User: One lysine on this target sits at the edge of a patch made mostly of leucines. The target is an excisionase family DNA-binding protein from Micromonosporaceae, perhaps only one domain of it, and the binder is a nanobody. I want to learn which changes to the nanobody suit that patch. These are the starting sequences, numbered sequentially along each chain.
Target: METQSQDFVYTVAEAARQLKIGRTAMYELVMSGQVRSVTIGRSRRVPAKCIAEYLTQLLEQPADVPAAA
Starting nanobody: QVQLVESGGGSVQAGGSLRLSCAASGYTDSDIGMGWFRQAPGKEREGVAALPWFASFKYYADSVKGRFTVSLDNAKNTVYLQMNSLKPEDTALYYCAALELVTDSRGRVHLSFYWGQGTQVTVSA

Structure prediction before any mutation:
Amino acid sequence: METQSQDFVYTVAEAARQLKIGRTAMYELVMSGQVRSVTIGRSRRVPAKCIAEYLTQLLEQPADVPAAA
Amino acid sequence: QVQLVESGGGSVQAGGSLRLSCAASGYTDSDIGMGWFRQAPGKEREGVAALPWFASFKYYADSVKGRFTVSLDNAKNTVYLQMNSLKPEDTALYYCAALELVTDSRGRVHLSFYWGQGTQVTVSA
Repeated sequence: METQSQDFVYTVAEAARQLKIGRTAMYELVMSGQVRSVTIGRSRRVPAKCIAEYLTQLLEQPADVPAAA
Repeated sequence: QVQLVESGGGSVQAGGSLRLSCAASGYTDSDIGMGWFRQAPGKEREGVAALPWFASFKYYADSVKGRFTVSLDNAKNTVYLQMNSLKPEDTALYYCAALELVTDSRGRVHLSFYWGQGTQVTVSA
């Protein structure tokens, strides 16, 4: 059985690099609540599980496909 | 432009197994996410299993957890879907997709899809 830590916590800049988007775009996702975040001390951080939740939500939405005829 | 080459579809009896393969090629900046979606007649296309580019995170629809396994060969940009313990309700057209997050000119982030042509999987009772 493979055990991998999904407890890692990213800075906003690190999360942006993980998602391959710009830092400003990542910050907007975090501040809008689309990606959940926490505050640790004076720093806003993005837990890996919250990134996974965001991606899961996108994958569960209907894809951009034409409606069946 | 991303190009997807699918293989492995077919017919099988319930309880059987199939392995789908999809090779992606194209000229994007970096690694892209890969996944499988399916559409049965009269239903919306639904996500089945995916490997977004993020860490080791894997997505599975609840209906396939424990039966399907998605994997990626990074060297070949090829995603596989191992489908075990197949059921008639798994019958559908299975689409390979390449996935990426894109930021539009207004700074909004959305998921962008590049679709294959699909491969039919038919599971008879």

Advisor: The lysine is target K20. Beside it are target L19 and I21, with L55, L58 and L59 on a nearby helix. In the starting design, binder W53 in CDR2 lies against target L19, K20 and L55, while CDR3 leucines cover other parts of the patch. Structures and outcomes alike are computed, not measured, so take every binding effect as a prediction drawn from modelled structures.

User: Step 1 is A55G/S56D, both in CDR2. The old A55 grazes target Q18 and S56 grazes target Q4. What happens?

Advisor: Predicted binding is essentially unchanged, so the starting design remains the best design so far. G55 has no lasting contact and D56 only grazes target E2. Elsewhere, binder W53 loses its contacts with target L19, while D31 now lies against target K20. Both mutations sit at the rim, which probably explains the small effect.

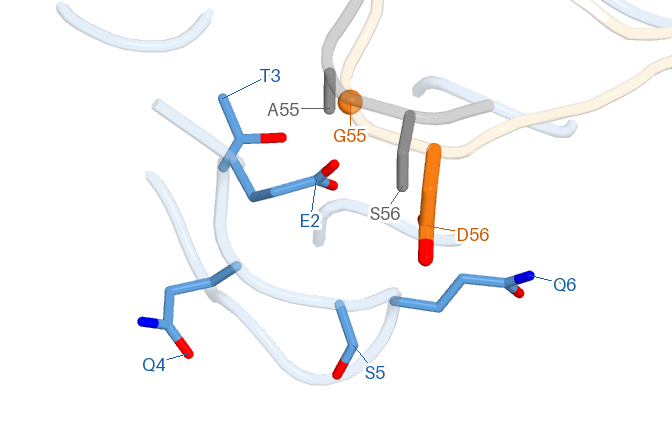
Close-up of A55G/S56D, with the old side chains in gray, the new ones in orange and target residues E2, T3, Q4, S5 and Q6 in blue. These views use one predicted model apiece and draw its polar contacts as dashes; the text goes by what most predictions agree on, which may be fewer bonds.

User: Step 2 goes back to the starting design and tries F57D/Y59T in CDR2. F57 rests on target A52 and L55; Y59 covers target T56, L59 and E60.

Advisor: Predicted binding is weaker, and the mutations are dropped. D57 keeps only A52 and T59 only T56. The binder also shifts: the backbones of D29 and D31 now hydrogen-bond to target K20, but W53 loses its side-chain hydrogen bonds to the backbone of Q18 and L19. The likely cost is two broad aromatic rings exchanged for small polar groups.

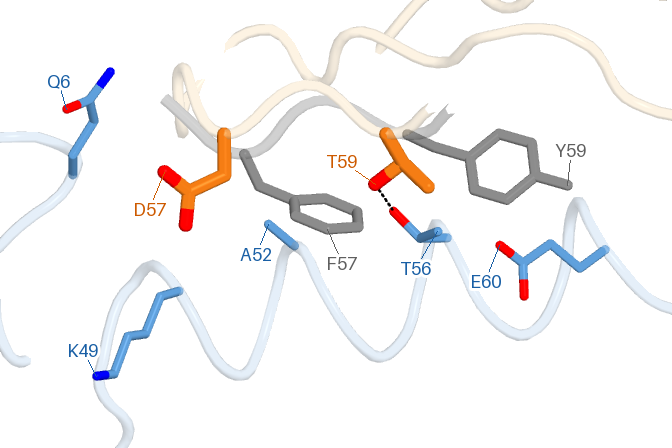
Close-up of F57D/Y59T, with the old binder laid onto the new pose and target residues Q6, K49, A52, T56 and E60.

User: Step 3 is F57L/L101F, again on the starting design. F57 has the contacts you just described, and L101 in CDR3 sits against target L19 and I21. Does moving the ring from one loop to the other help?

Advisor: It doesn't: predicted binding is weaker, and the starting design stays. L57 keeps A52 but not L55. F101 holds L19 and reaches target Y54 and L58, yet gives up I21. W53 again loses its hydrogen bonds to the target backbone. The larger ring at 101 may fit less well than leucine, though the pair can't separate the two effects.

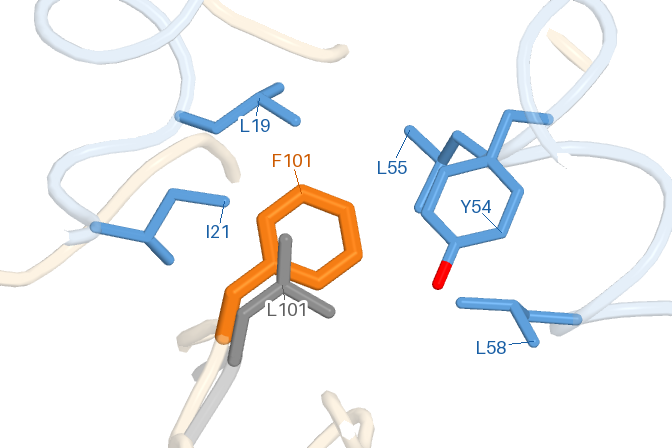
Close-up of L101F, with target residues L19, I21, Y54, L55 and L58.

User: Step 4 tries P52F/A55G in CDR2 of the starting design. P52 lies against target L55, and A55 grazes Q18.

Advisor: Predicted binding is stronger, so this becomes the best design so far, and both mutations are carried forward. F52 covers target L55 and L59, while G55 merely grazes Q4. D29 and D31 gain backbone hydrogen bonds to K20, and I32 settles on L19; W53's hydrogen bonds are lost. Those CDR1 gains also appeared in step 2, where predicted binding fell, so they can't be the whole story. A larger aromatic surface against two leucines is a plausible reason, but P52F wasn't tested alone.

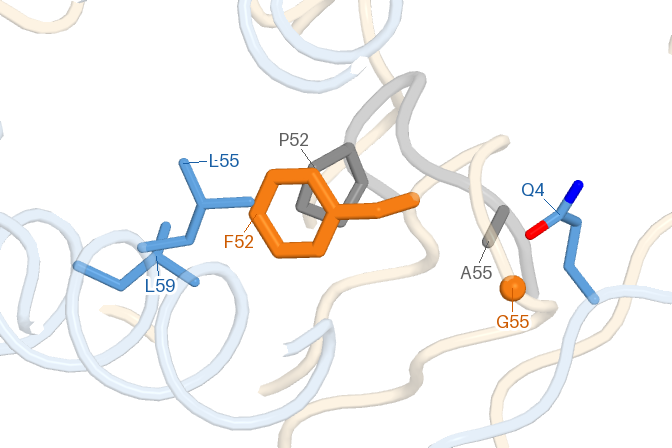
Close-up of P52F/A55G, with target residues Q4, L55 and L59.

User: Step 5 adds F57I/Y59G to that design. F57 now touches only target A52, and Y59 still covers T56, L59 and E60.

Advisor: Predicted binding is weaker, so the best design so far is kept. I57 holds A52 much as before, but G59 only grazes L59. A50 and F54 pick up contacts elsewhere, and L111 loses L59. Glycine has no side chain to cover what the tyrosine covered, which probably matters, though F57I may contribute.

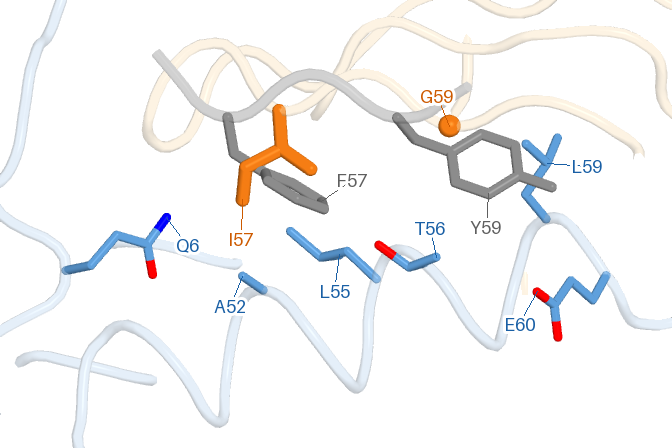
Close-up of F57I/Y59G, with target residues Q6, A52, L55, T56, L59 and E60.

User: Step 6 is F54V/F113A. F54 in CDR2 touches target Q18, I51, A52 and L55; F113 in CDR3 rests on target A63. Two rings go at once.

Advisor: Even so, predicted binding is about the same, and the best design so far doesn't change. V54 keeps Q18 and I51 and adds Y10, while A113 only grazes P66. Valine is still greasy enough to sit against I51, a likely reason the pair is tolerated.

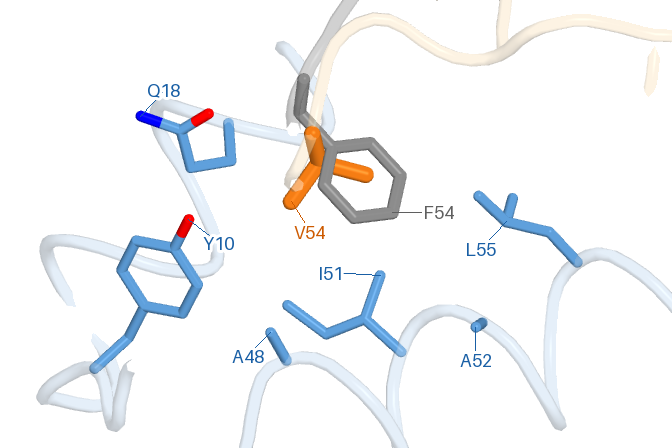
Close-up of F54V, with target residues Y10, Q18, A48, I51, A52 and L55.

User: Step 7 pairs F54V with S56D, on the same best design so far. F54 has the same four contacts, and S56 has no lasting one.

Advisor: No real change in predicted binding, so nothing is carried forward. The binder shifts somewhat, with V54 on target Y10, Q18 and I51 and D56 grazing Q6. The acid remains at the edge, where it probably has little to gain or lose.

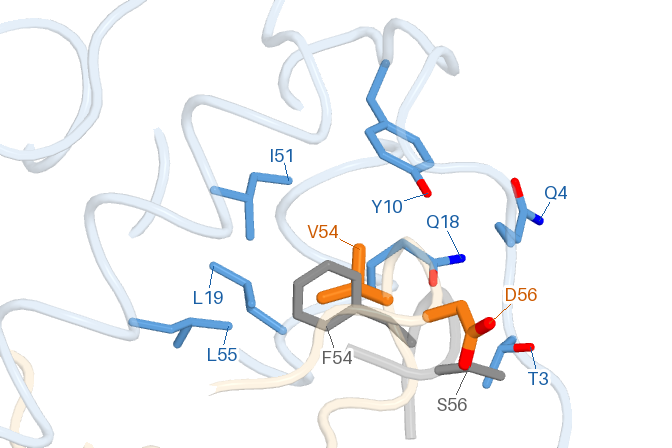
Close-up of F54V/S56D, with target residues T3, Q4, Y10, Q18, L19, I51 and L55.

User: Step 8 is I32L/Y59N. I32 in CDR1 lies on target L19 and K20, and Y59 on T56, L59 and E60. Isoleucine to leucine looks mild.

Advisor: The pair is not mild: predicted binding is much weaker, and it is set aside. L32 keeps L19 but loses K20, and N59 only grazes T56 and L59. Asparagine is smaller and more polar than tyrosine, so lost cover at 59 is a likely part of the cause. How much I32L adds is unknown.

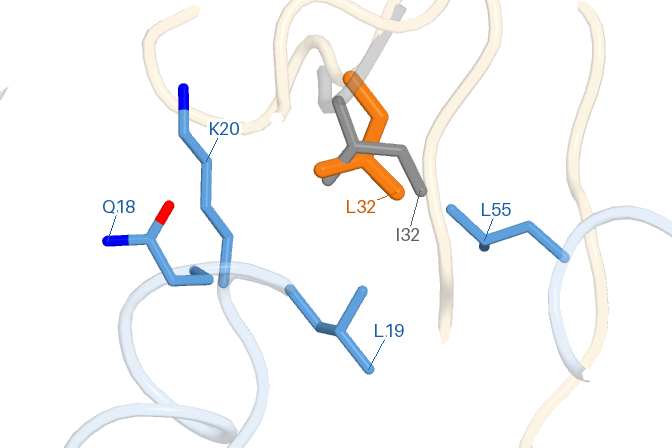
Close-up of I32L, with target residues Q18, L19, K20 and L55.

User: Step 9 makes I32 much larger and empties a CDR3 position: I32W/L99G. I32 touches target L19 and K20, while L99 grazes L59.

Advisor: Predicted binding is much weaker, and the best design so far stands. The model doesn't place the altered loops reliably, so no new contacts can be read. Tryptophan may simply be too large for the space isoleucine fills, but the contacts can't confirm it.

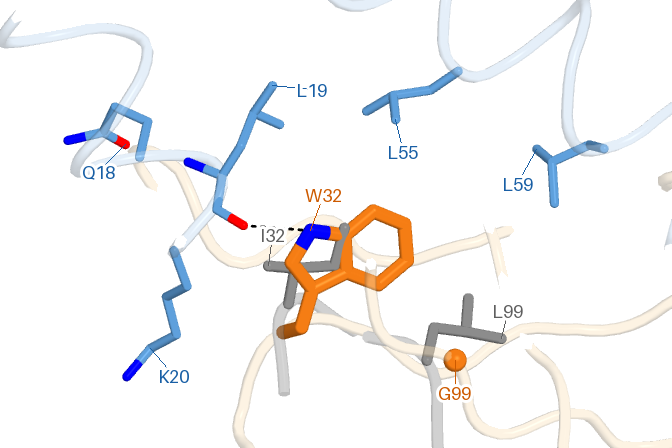
Close-up of I32W/L99G, with target residues Q18, L19, K20, L55 and L59.

User: Step 10 revisits the phenylalanine gained in step 4, with F52R/F57Y. F52 covers target L55 and L59, and F57 sits on A52.

Advisor: Predicted binding is much weaker, so F52 and F57 both stay. Here too the modelled placement is too uncertain to describe new contacts. A charged arginine is a poor match for two leucines, which is the likeliest problem, though F57Y can't be cleared.

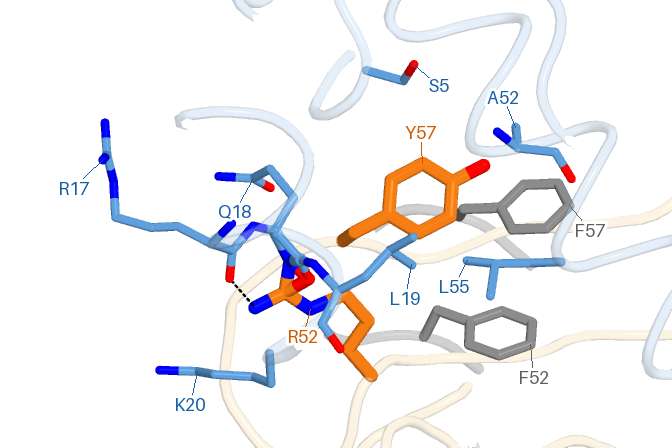
Close-up of F52R/F57Y, with target residues S5, R17, Q18, L19, K20, A52 and L55.

User: Step 11 is W53V/F113N. In the best design so far, W53 only grazes target K20, and F113 rests on A63.

Advisor: Despite that light touch, predicted binding is much weaker, and the pair is rejected. Neither V53 nor N113 keeps a lasting contact. L111 also loses L59, while R45 gains a backbone-to-backbone hydrogen bond with target A63. F113A was tolerated in step 6, which casts suspicion on W53V, but asparagine is not alanine. The lost contacts look too small to explain the drop.

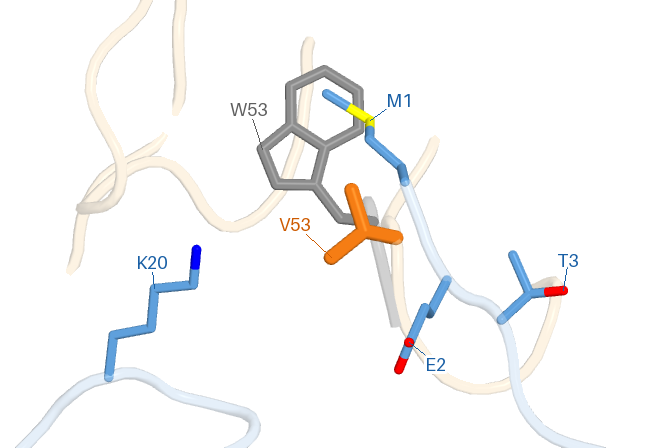
Close-up of W53V, with target residues M1, E2, T3 and K20.

User: Step 12 puts in two tyrosines, D31Y/L101Y. D31 in CDR1 makes a backbone hydrogen bond to target K20, and L101 lies on L19 and I21.

Advisor: Predicted binding is much weaker, and neither mutation is kept. Y101 retains L19 and I21, and its side chain even adds a hydrogen bond to the backbone of L19. But Y31 makes no lasting contact, the binder shifts, I32 leaves L19 and V109 leaves L29. The bulk of two tyrosines may cause the shift, which would outweigh one new hydrogen bond.

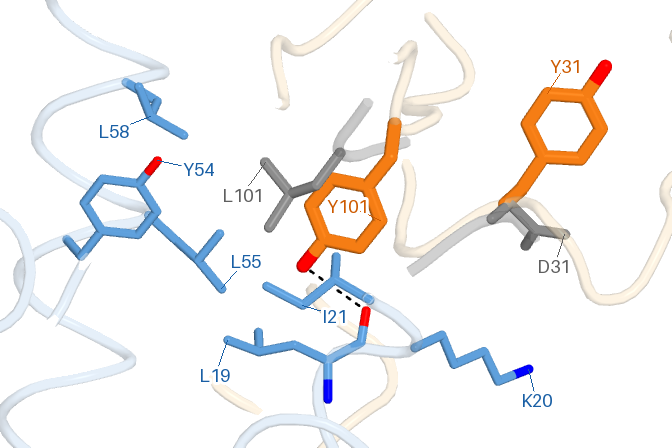
Close-up of D31Y/L101Y, with target residues L19, K20, I21, Y54, L55 and L58.

User: Step 13 keeps D31Y but pairs it with V109L. V109 in CDR3 rests on target L29, and D31 has its backbone bond to K20.

Advisor: Again predicted binding is much weaker, and the best design so far is unchanged. L109 holds L29 and adds I21, whereas Y31 only grazes K20. The extra greasy contact doesn't rescue the pair. D31Y has now been present in two large losses, so it is a suspect, but it was never tested alone.

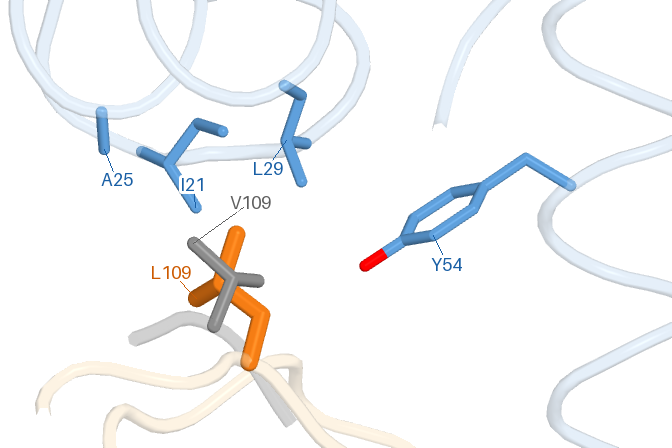
Close-up of V109L, with target residues I21, A25, L29 and Y54.

User: Step 14 alters two CDR3 leucines, L101T/L111W. L101 sits on target L19 and I21, and L111 on L58 and L59.

Advisor: Predicted binding is much weaker, so both leucines remain. The new side chains aren't placed reliably, and their contacts can't be read. Threonine is smaller and more polar than leucine and tryptophan far bulkier, so either could spoil the fit.

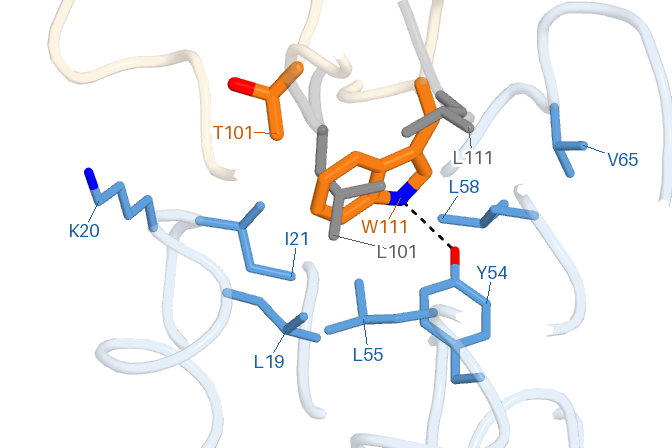
Close-up of L101T/L111W, with target residues L19, K20, I21, Y54, L55, L58 and V65.

User: Step 15 is I32K/F57M. I32 lies on target L19 and K20, and F57 on A52.

Advisor: Predicted binding is much weaker, and the pair is dropped. K32 has no lasting contact. M57 actually gains, touching target T3, A52 and L55, and D29 and D31 now form salt bridges with K20 in place of their backbone hydrogen bonds. Placing a second positive charge near K20 is a likely fault, one the new contacts don't offset.

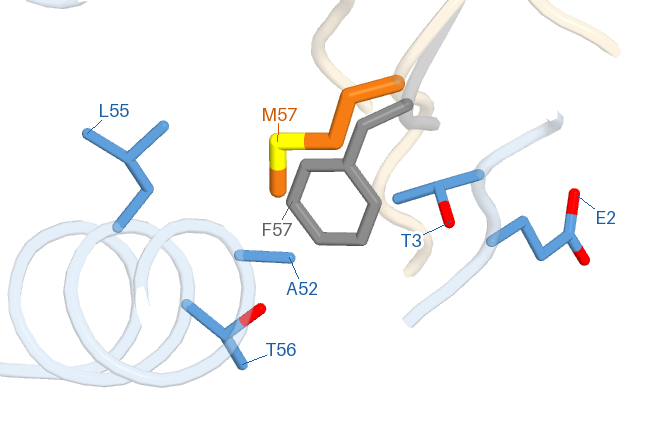
Close-up of F57M, with target residues E2, T3, A52, L55 and T56.

User: Step 16 is gentler on paper: D31E/Y59L. D31 has the backbone bond to target K20, and Y59 covers T56, L59 and E60.

Advisor: Predicted binding is weaker, though not by as much as in the previous step, and the best design so far holds. E31 keeps the backbone bond. L59 of the binder touches target L55, T56 and L59 but no longer E60. Leucine lacks tyrosine's ring and hydroxyl, which may matter; the contacts alone hardly explain the loss.

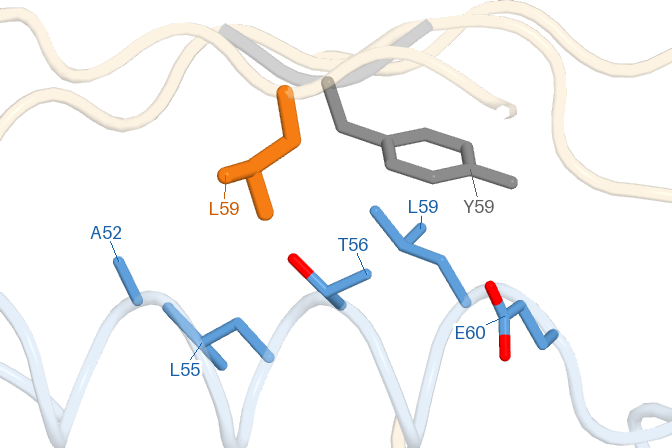
Close-up of Y59L, with target residues A52, L55, T56, L59 and E60.

User: Step 17 trims the end of CDR3 with S112G/F113A. S112 has no lasting contact, and F113 lies on target A63.

Advisor: Predicted binding is roughly level, so there is no replacement. G112 and A113 each graze target V65, Y114 moves onto A68, and L111 loses L59. This edge probably contributes little, which agrees with F113A in step 6.

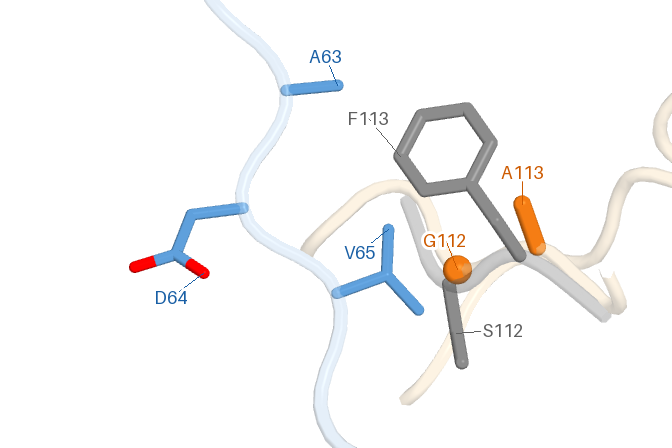
Close-up of S112G/F113A, with target residues A63, D64 and V65.

User: Step 18 brings F54V back, now with D31L. D31 makes its backbone bond to target K20, and F54 touches Q18, I51, A52 and L55.

Advisor: Predicted binding is stronger, and D31L/F54V joins P52F/A55G in the best design so far. L31 only grazes K20, without the backbone bond. V54 lies on target Y10, A48 and I51, and neighboring F57 gains Q6, A48 and K49. The smaller valine may make room for F57. F54V brought no gain in steps 6 and 7, so D31L may matter, but its own contacts don't show how.

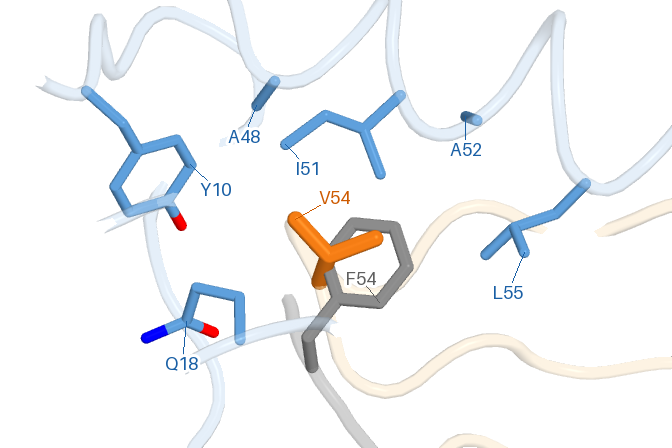
Close-up of F54V, with target residues Y10, Q18, A48, I51, A52 and L55.

User: Step 19 tests acids on this new design, I32E/F57D. I32 now covers target L19, K20 and L55, and F57 covers Q6, A48, K49 and A52. With two lysines nearby, could negative charge pay off?

Advisor: Not in the predictions: binding is much weaker, and the mutations are refused. E32 keeps only L19 and D57 only A52, so neither retains its lysine, and L72 loses target M1. Charged groups probably replace greasy cover without earning a compensating contact.

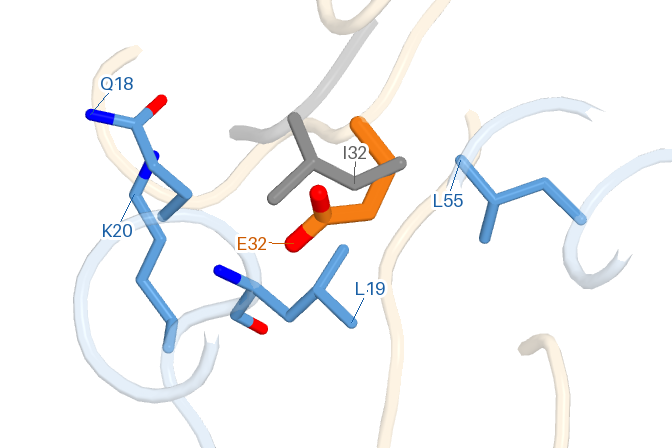
Close-up of I32E, with target residues Q18, L19, K20 and L55.

User: Which design is the overall best, then?

Advisor: The one from step 18, carrying D31L, P52F, F54V and A55G. Its predicted binding is much stronger than the starting design's, and its modelled interface is confident. Whether it binds in reality is unknown.
Final nanobody: QVQLVESGGGSVQAGGSLRLSCAASGYTDSLIGMGWFRQAPGKEREGVAALFWVGSFKYYADSVKGRFTVSLDNAKNTVYLQMNSLKPEDTALYYCAALELVTDSRGRVHLSFYWGQGTQVTVSA

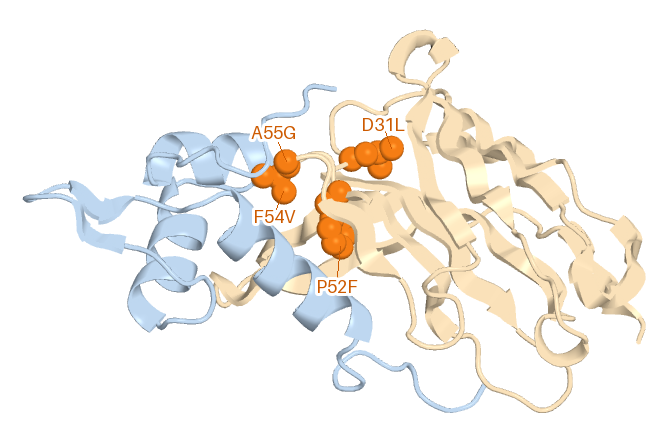
The whole final complex, with the target in pale blue, the binder in pale orange and the side chains that differ from the start as orange spheres.

User: So what does this target want from a binder?

Advisor: The predictions favor greasy and aromatic side chains fitted closely to the leucine patch. In CDR1, they favor isoleucine at 32, against target L19, K20 and L55; leucine, tryptophan, lysine and glutamate there all came in much weaker pairs. Position 31 accepts leucine in the best design, while tyrosine and glutamate appeared only in losing pairs.

In CDR2, phenylalanine at 52 suits target L55 and L59, and arginine there is best avoided. Position 54 needs something greasy but not necessarily large, since valine serves. Keep phenylalanine at 57 and tyrosine at 59: every pair that replaced either one was weaker. W53 also looks worth keeping, on the evidence of one pair.

In CDR3, leucine at 101 is favored over phenylalanine, tyrosine or threonine. V109 and L111 cover target L29 and the L58/L59 pair, and the single change tried at each came in a losing pair. The rim is more forgiving: S56D and F113A each passed twice without real change, though F113N did not share that record.

Because mutations came in pairs, these are leanings, not isolated effects. The broader lesson is that a new contact, even a salt bridge to K20, is not enough if the greasy cover around it is lost.